Substitutions in a minibinder directed at a bacterial transcriptional repressor

The target was a transcriptional repressor from Pseudomonadota, or possibly one domain of it, with the sequence: MNAVSLTLLQRLRSAGVTPTAARIGVLQVLEAQDPRRLNSEEIFRELRRRGMRTSLSTVYRITQRLHAVRLLLRELDDTGKVHYRLQWTRHEAPCVRVVCRRSGQSVQLDDVDLHAGLIAAAARAGLNVAGRTLVLELPAL

The site was a largely hydrophobic surface formed by strands, an adjoining helix and the C-terminal tail, with charged residues at its edges. The starting binder was a helical protein of 65 residues: SRAEVRADAQELLRPQIEGDESAFKKNLIRVIKKYVVGGDHEGFELFQEIFEELKEAYEAEAAAQ

Folding the sequences together gives this model.
């Protein structure tokens, strides 16, 4: 069973867009890949891999619609191709997500000191992750 | 110490069992700050072992009810 986030449903309804399975699916793909941007073909391939039977033309229309209602950001890559990303994740404060490996459940922790502390800890280990949402994977939670 | 780690694990498990999301998040933030940000890698490994043991014991006892 695919879990549907209440946040995604609420965002669609608040934008005046009926939450069809395909529209929810596009948002879920972009949420899972965030902050990586995807073009429509990449979104289509991810939807197909997840078992959704949605045509590429339908994905193209959905991304255009969701951009028009300001749920997606549209950006050009180095070759001039259009890529999409969720609008609200660009404007939200960076956060920490904790994912349980055993269950696949996750929780979002909105604590600025925690996020800053993890960035500093990563920097001590030689990793620059400033400005990114951090995912901490635990074996059992 | 093991006792301290066990207490931290119990304080995280309790709100998870009770379904108190706010308390769960607050206590999880505290644990991550203490062990991960604080660099206590041995303590964090022990925490994970004890938390898993406590959770499995709770689930086993609940199944027997």
């Amino acid at each position: 069973m695919n879990a549907v986030s209440l946040t995604l449903l609420q965002r669609l309804r608040s934008a005046g867009v009926t939450p069809t399975a395909a529209r929810i699916g596009v948002l879920q793909v972009l949420e899972a890949q965030d902050p990586r941007r995807l073009n429509s073909e990449e979104i289509f391939r991810e939807l197909r891999r997840r078992g959704m039977r949605t045509s590429l033309s339908t994905v193209y229309r959905i991304t255009q619609r969701l951009h028009a209602v300001r749920l997606l950001l549209r950006e050009l890559d180095d070759t001039g191709k259009v890529h999409y990303r969720l609008q609200w994740t660009r404007h939200e404060a960076p956060c920490v997500r904790v994912v349980c490996r055993r269950s696949g459940q996750s929780v979002q922790l909105d604590d600025v000191d925690l996020h800053a502390g993890l960035i500093a800890a990563a920097a001590r280990a030689g990793l620059n992750v400033a400005g990114r949402t951090l995912v901490l994977e635990l074996p059992a939670l | 110490s093991r006792a301290e780690v066990r207490a931290d694990a119990q304080e995280l498990l309790r709100p998870q069992i009770e379904g108190d999301e706010s308390a769960f998040k607050k206590n999880l933030i505290r644990v991550i700050k203490k062990y991960v940000v604080g660099g206590d890698h041995e303590g964090f490994e022990l925490f994970q072992e004890i938390f898993e043991e406590l959770k499995e014991a709770y689930e086993a006892e609940a199944a027997a009810q």

All structures and effects on binding described here were inferred by computation, and none was observed experimentally. The binder's second helix lay against the target's Leu109, Leu114 and their neighbours, while its first and third helices met the tail, which ended at Leu141. Each candidate was made from the baseline, the best design up to that point, and compared with it. Substituted residues always belong to the binder, and residues numbered above 65 to the target.

The first candidate was Q16H+F51Y+K55V. Gln16 and Lys55 had hydrogen-bonded to the backbone of the target's Leu141, and Phe51 had rested against that residue. Predicted binding was essentially unchanged, and the starting design was kept. His16 lay against Leu141, Tyr51 and Val55 met Ala140, and Glu52 lost its salt bridge to Arg102. New packing may have offset the lost polar interactions.

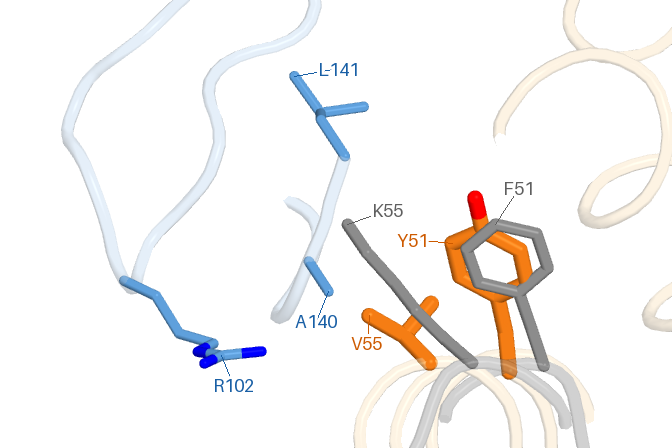
F51Y and K55V are shown near Arg102, Ala140 and Leu141, with old side chains in gray, new ones in orange and target residues in blue. Each close-up shows one of several predicted models, with close polar atoms joined by dashes; some don't hold up in repeat predictions, and the text doesn't count them.

Q48G removed a third-helix side chain that had only grazed the target's Pro139. Predicted binding was improved, and this candidate became the baseline. Gly48 made little contact itself, but Phe24 now reached Val107, Ile32 reached Leu118 and Phe51 reached Ala140, although the bridge from Glu52 to Arg102 was lost. Glycine usually costs helix stability, so the gain may have come from letting the binder settle more closely against the target.

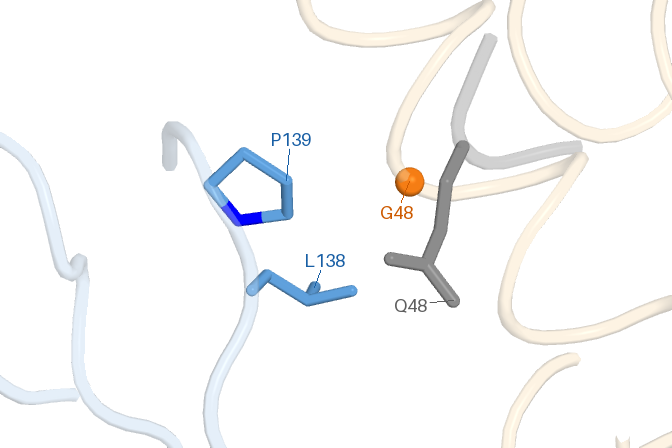
Q48G is shown beside the target's Leu138 and Pro139.

In K33R+V37I+K55A, the replaced Lys33 had formed a salt bridge with Asp111, Val37 had covered Gly117 and Leu118, and Lys55 had bonded to the Leu141 backbone near the similarly charged Arg102. The combination was predicted to be neutral and was not retained. Arg33 preserved the bridge and Ile37 the valine's contacts, as expected of conservative changes, while Ala55 touched Arg102. Relief of charge repulsion may have balanced the lost hydrogen bond.

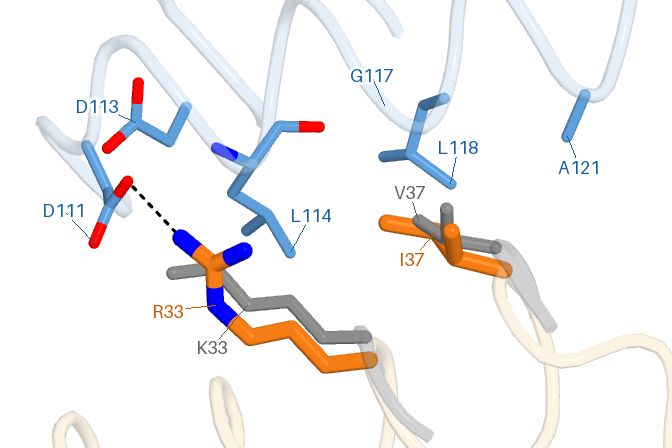
V37I and K33R are shown with the target's Asp111, Leu114, Gly117 and Leu118.

K33S+F51W+E56Q altered the lysine paired with Asp111, the phenylalanine lying on Ala140 and Leu141, and a glutamate at the fringe of Arg102. Predicted affinity fell. Trp51 kept the packing and added a hydrogen bond to the Ala140 backbone, but Ser33 scarcely reached Leu114 and Gln56 had no lasting contact. Loss of the Asp111 salt bridge was a plausible cause, though it was not isolated.

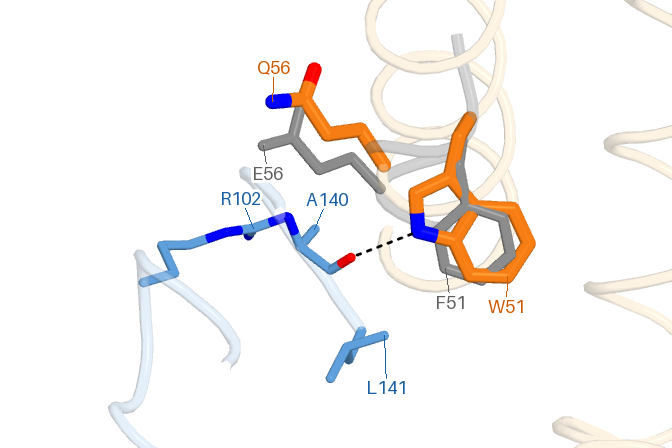
F51W and E56Q are shown near the target's Arg102, Ala140 and Leu141.

G38S+L46A+F51Y changed two residues without stable target contacts, together with the ring that lay on Ala140 and Leu141. The set was predicted to strengthen binding, and all three substitutions entered the baseline. Ser38 brushed Arg124, Ala46 stayed clear of the target, Tyr51 rested on Leu141, and the binder's Val36 gained contact with Leu136. Better seating of the second helix may have helped, but no single substitution could be credited.

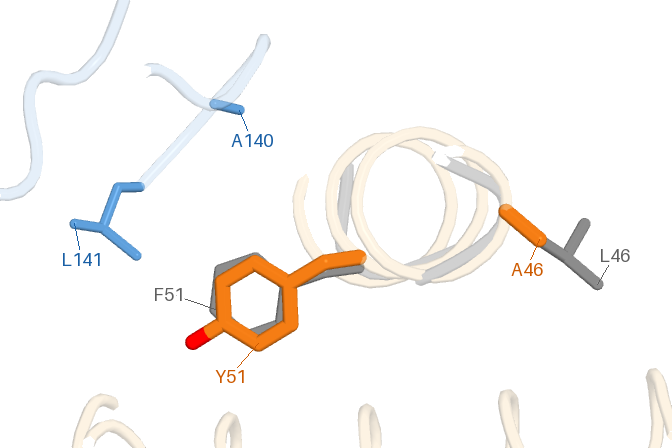
F51Y and L46A are shown with the target's Ala140 and Leu141.

F24W enlarged a second-helix ring that touched Val107 and Leu141. Predicted affinity stayed about level, so Phe24 was kept. Trp24 had the same partners and Lys55 gained Ala140, but Lys25 lost its hydrogen bond to the Gln108 backbone and Leu28 lost Val98. The larger ring apparently fitted without offering a net advantage.

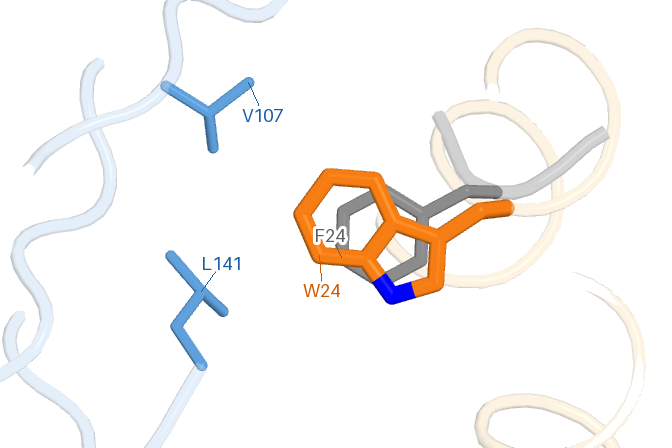
F24W is shown with the target's Val107 and Leu141.

K55L replaced the lysine that both leaned on Leu141 and bonded to its backbone. This substitution alone was predicted to be strongly deleterious. Leu55 lay against Arg102, Gln16 also lost its bond to Leu141, and Phe24 and Val36 parted from Val107 and Leu136, respectively. Valine and alanine had been tolerated here in earlier combinations, so losing the amine was an incomplete explanation. The longer leucine may have disturbed the fit, or this baseline may have depended more on the lysine.

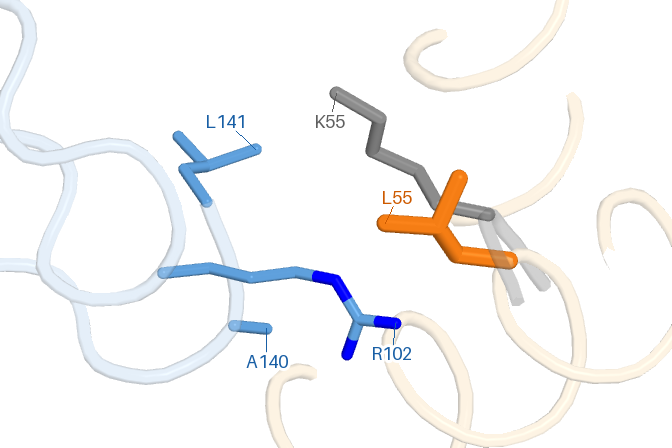
K55L is shown near the target's Arg102, Ala140 and Leu141.

F24Y+I32L+V37A varied the hydrophobic face of the second helix. Phe24 had touched Val107 and Leu141, Ile32 had sat among Leu114, Leu118 and Leu136, and Val37 had covered Gly117 and Leu118. By the model, this candidate was about as likely to bind as the baseline, which stood. Tyr24 made only glancing contacts and both Leu32 and Ala37 lost Leu118, while Tyr51 gained Ala140. The hydrogen bond from residue 37 to Arg124 survived, being made by the backbone. Modest, largely nonpolar changes thus seemed tolerable here.

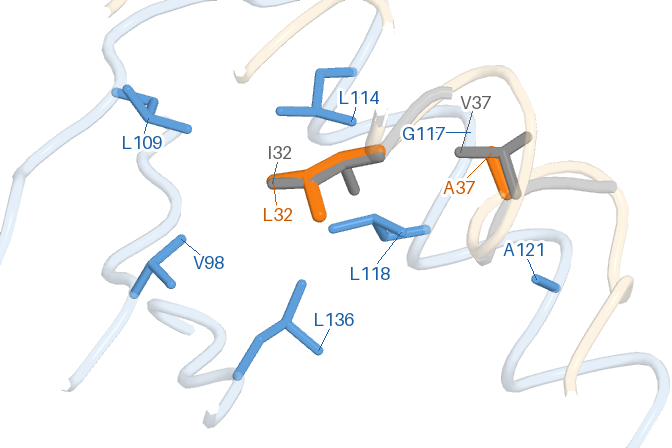
I32L and V37A are shown among the target's Leu114, Gly117, Leu118 and Leu136.

K25L+V36A+E56S replaced a lysine that lay across Val107 and Leu109 and bonded to the Gln108 backbone, a valine against Leu118 and Leu136, and the glutamate near Arg102. Predicted binding was greatly reduced. No reliable bound arrangement emerged, so new contacts could not be assigned. Disturbing two separate holds along the second helix might have been responsible.

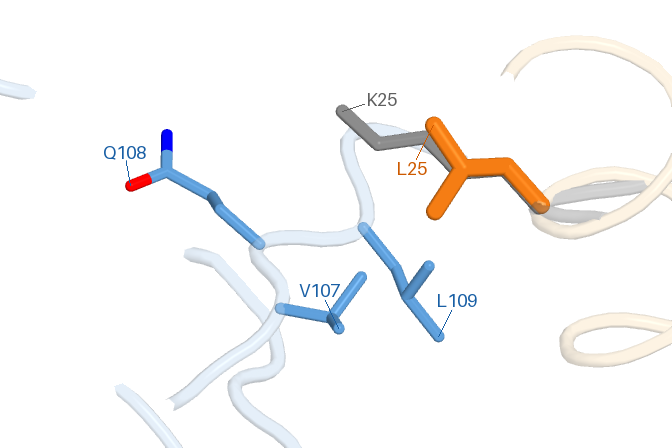
K25L is shown near the target's Val107, Gln108 and Leu109, with the variant superimposed on the baseline's pose.

In L28A+E52D+E56V, the original Leu28 had contacted Val98 and Leu109, Glu52 had lain along Pro139 and Ala140, and Glu56 had skimmed Arg102. Predicted affinity fell sharply. Ala28 retained only Leu109, Asp52 only Ala140, and Val56 had no stable partner. The hydrogen bonds from Gln16 and Lys25 also disappeared. Shortening the leucine probably left a gap against the strands, although the other substitutions may have contributed.

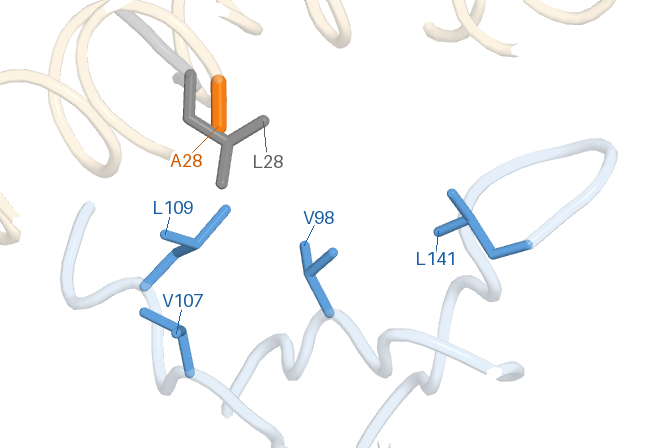
L28A is shown with the target's Val98, Val107, Leu109 and Leu141.

E11I+S22K+E56D involved two residues with no persistent target contact and, again, the glutamate that skimmed Arg102. The combination was predicted to be beneficial and was carried forward whole. Ile11 and Lys22 remained off the interface, whereas Asp56 formed a salt bridge with Arg102. The shorter side chain may have placed its carboxylate better against the arginine, though indirect effects of the other two could not be excluded.

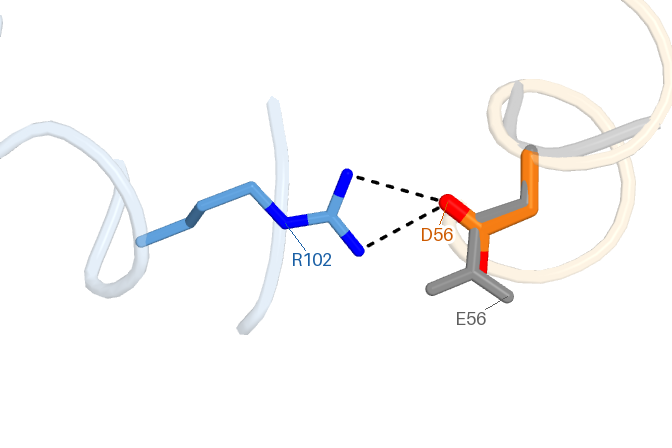
E56D is shown beside the target's Arg102.

A57E introduced a charge at a third-helix position that had no steady contact with the target. Predicted binding was about the same, and the alanine was kept. Glu57 likewise found no partner, suggesting that an acid in this region needed to reach the target to be useful.

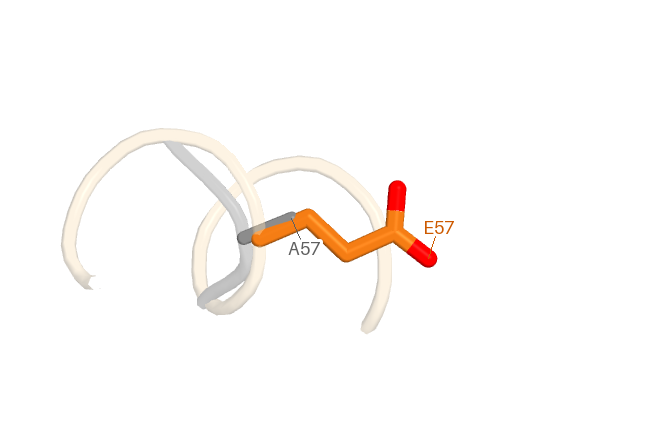
A57E is shown with no target residue close enough to be drawn.

L28I+G48M+E52Q changed the leucine against Val98, Leu109 and Leu141, the glycine beside Leu138 and Pro139, and a glutamate that in this baseline bridged to Arg102. The model made this candidate much less likely to bind. Met48 pressed against Leu138 and Pro139, but Ile28 missed Val98, Gln52 lacked the bridge, and Phe24, Val36 and Phe47 all lost contacts. Bulk at position 48 may have wedged the surfaces apart, compounding the altered branching and lost charge.

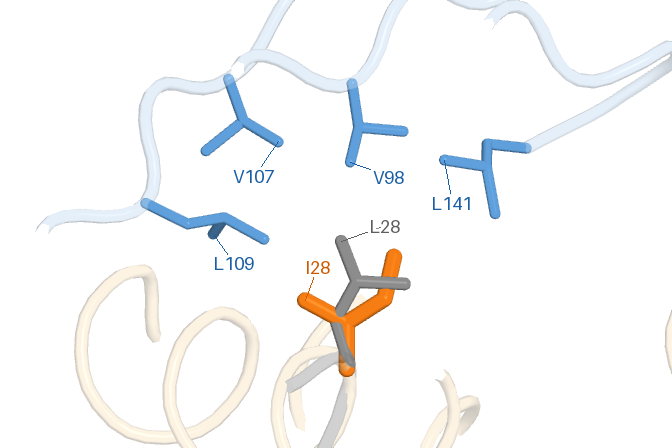
L28I is shown with the target's Val98, Val107, Leu109 and Leu141.

V37F+Y51W+D56Y put larger aromatic residues in place of the valine on Gly117 and Leu118, the tyrosine on Leu141 and the aspartate paired with Arg102. Together they were predicted to weaken binding markedly. Phe37 added Leu114, Trp51 shifted to Ala140 and Tyr56 made only faint contacts, while Phe24 and Lys25 left Val107 and Ile32 left Leu118. The lost salt bridge and crowding against the target's helix were both plausible causes.

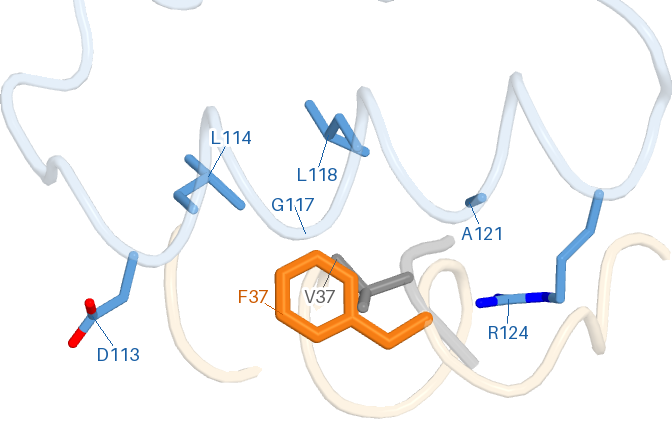
V37F is shown near the target's Leu114, Gly117, Leu118 and Arg124.

I32L+F44M+E52W altered the isoleucine in the target's leucine cluster, the phenylalanine on Leu138 and the glutamate bridging to Arg102. A large fall in predicted affinity followed. Leu32 lost Leu118, Met44 hardly reached Leu138, and Trp52 lay against Arg102 and Ala140 with no charge to offer. Because I32L had been tolerated in another combination, the changes at positions 44 and 52 were the likelier causes.

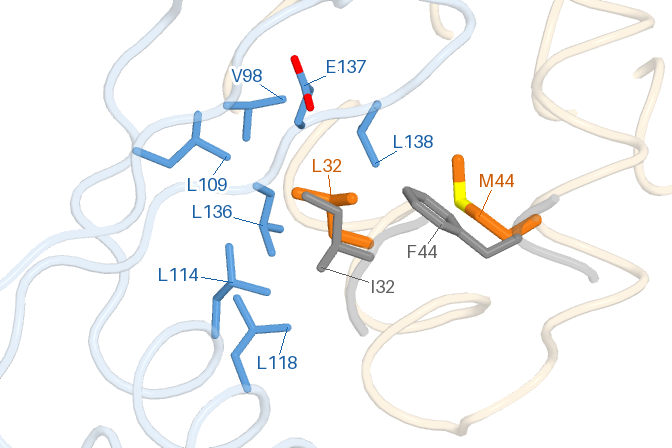
I32L and F44M are shown with the target's Leu114, Leu118, Leu136 and Leu138.

I32Q+Y51H+E59Y replaced the same isoleucine, the tyrosine on Leu141 and another glutamate paired with Arg102. The set was predicted to be highly deleterious. Gln32 remained against Leu114 and Leu136, His51 exchanged packing for a hydrogen bond to the Ala140 backbone, and Tyr59 had no lasting contact. Burying a polar amide among leucines was probably costly, as may have been the loss of the salt bridge.

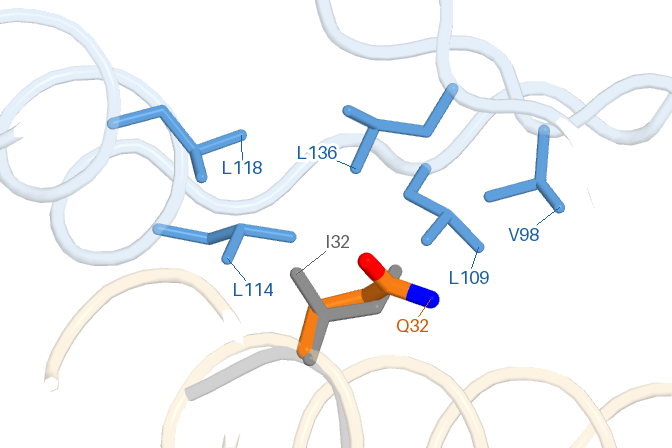
I32Q is shown among the target's Val98, Leu109, Leu114, Leu118 and Leu136.

Q16K changed the first-helix glutamine that bonded to the Leu141 backbone. It was predicted to be neutral and was not adopted. Lys16 kept that bond and also leaned on Leu141. Tyr51 gained a bond to the same backbone as Lys55 lost its own, and Phe24 withdrew from Val107 and Leu141. Interactions around the tail seemed to have been redistributed without net gain.

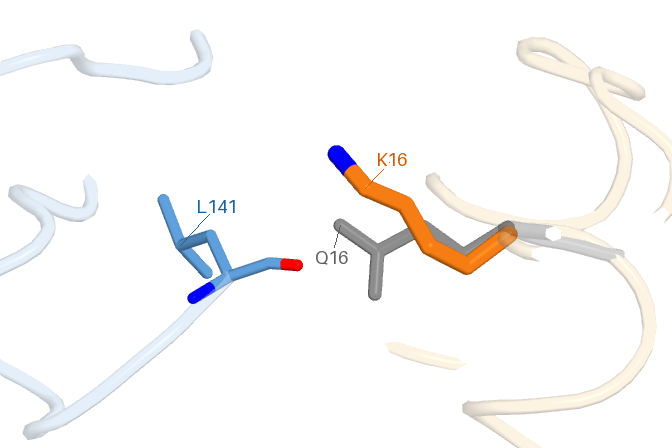
Q16K is shown beside the target's Leu141.

The best design overall carried E11I+S22K+G38S+L46A+Q48G+F51Y+E56D. Its predicted binding was greatly improved over that of the starting design, and its interface was modelled with confidence. Its sequence was: SRAEVRADAQILLRPQIEGDEKAFKKNLIRVIKKYVVSGDHEGFEAFGEIYEELKDAYEAEAAAQ

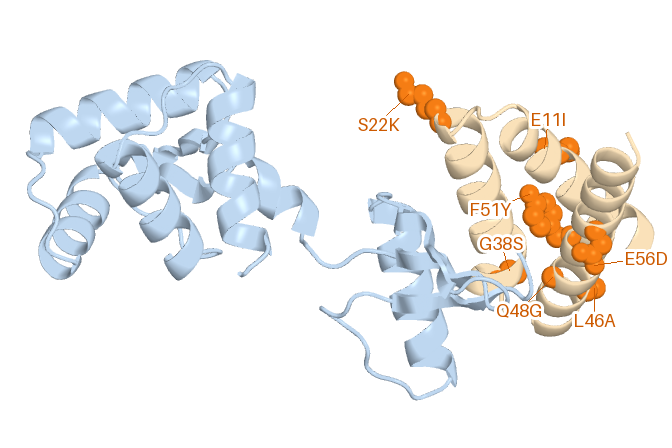
The final complex is shown with the target in pale blue, the binder in pale orange and the side chains that differ from the start as orange spheres.

Taken together, the predictions favored a binder whose second helix presented a continuous nonpolar face to the target's strands and helix. Phe24, Leu28, Ile29, Ile32, Val36 and Val37 formed that face, flanked by Lys25 bonding to the Gln108 backbone and a long basic residue at position 33 pairing with Asp111. Other aromatics at position 24, leucine at 32, and alanine or isoleucine at 37 were tolerated. Candidates that replaced Leu28, changed Lys25 and Val36, or introduced Gln32, Ser33 or Phe37 were disfavored, although each carried other substitutions too.

Along the target's tail, the predictions favored Phe44 and Phe47 against Leu138, minimal bulk at position 48, phenylalanine or tyrosine at 51, and hydrogen-bond donors at 16 and 55 facing the Leu141 backbone. Those donors were replaceable in some combinations, but leucine at 55 was strongly disfavored. The target's Arg102 was best met by the acidic group of Glu52, Asp56 and Glu59, and every candidate that replaced one of these once that group had formed was predicted to bind far more weakly.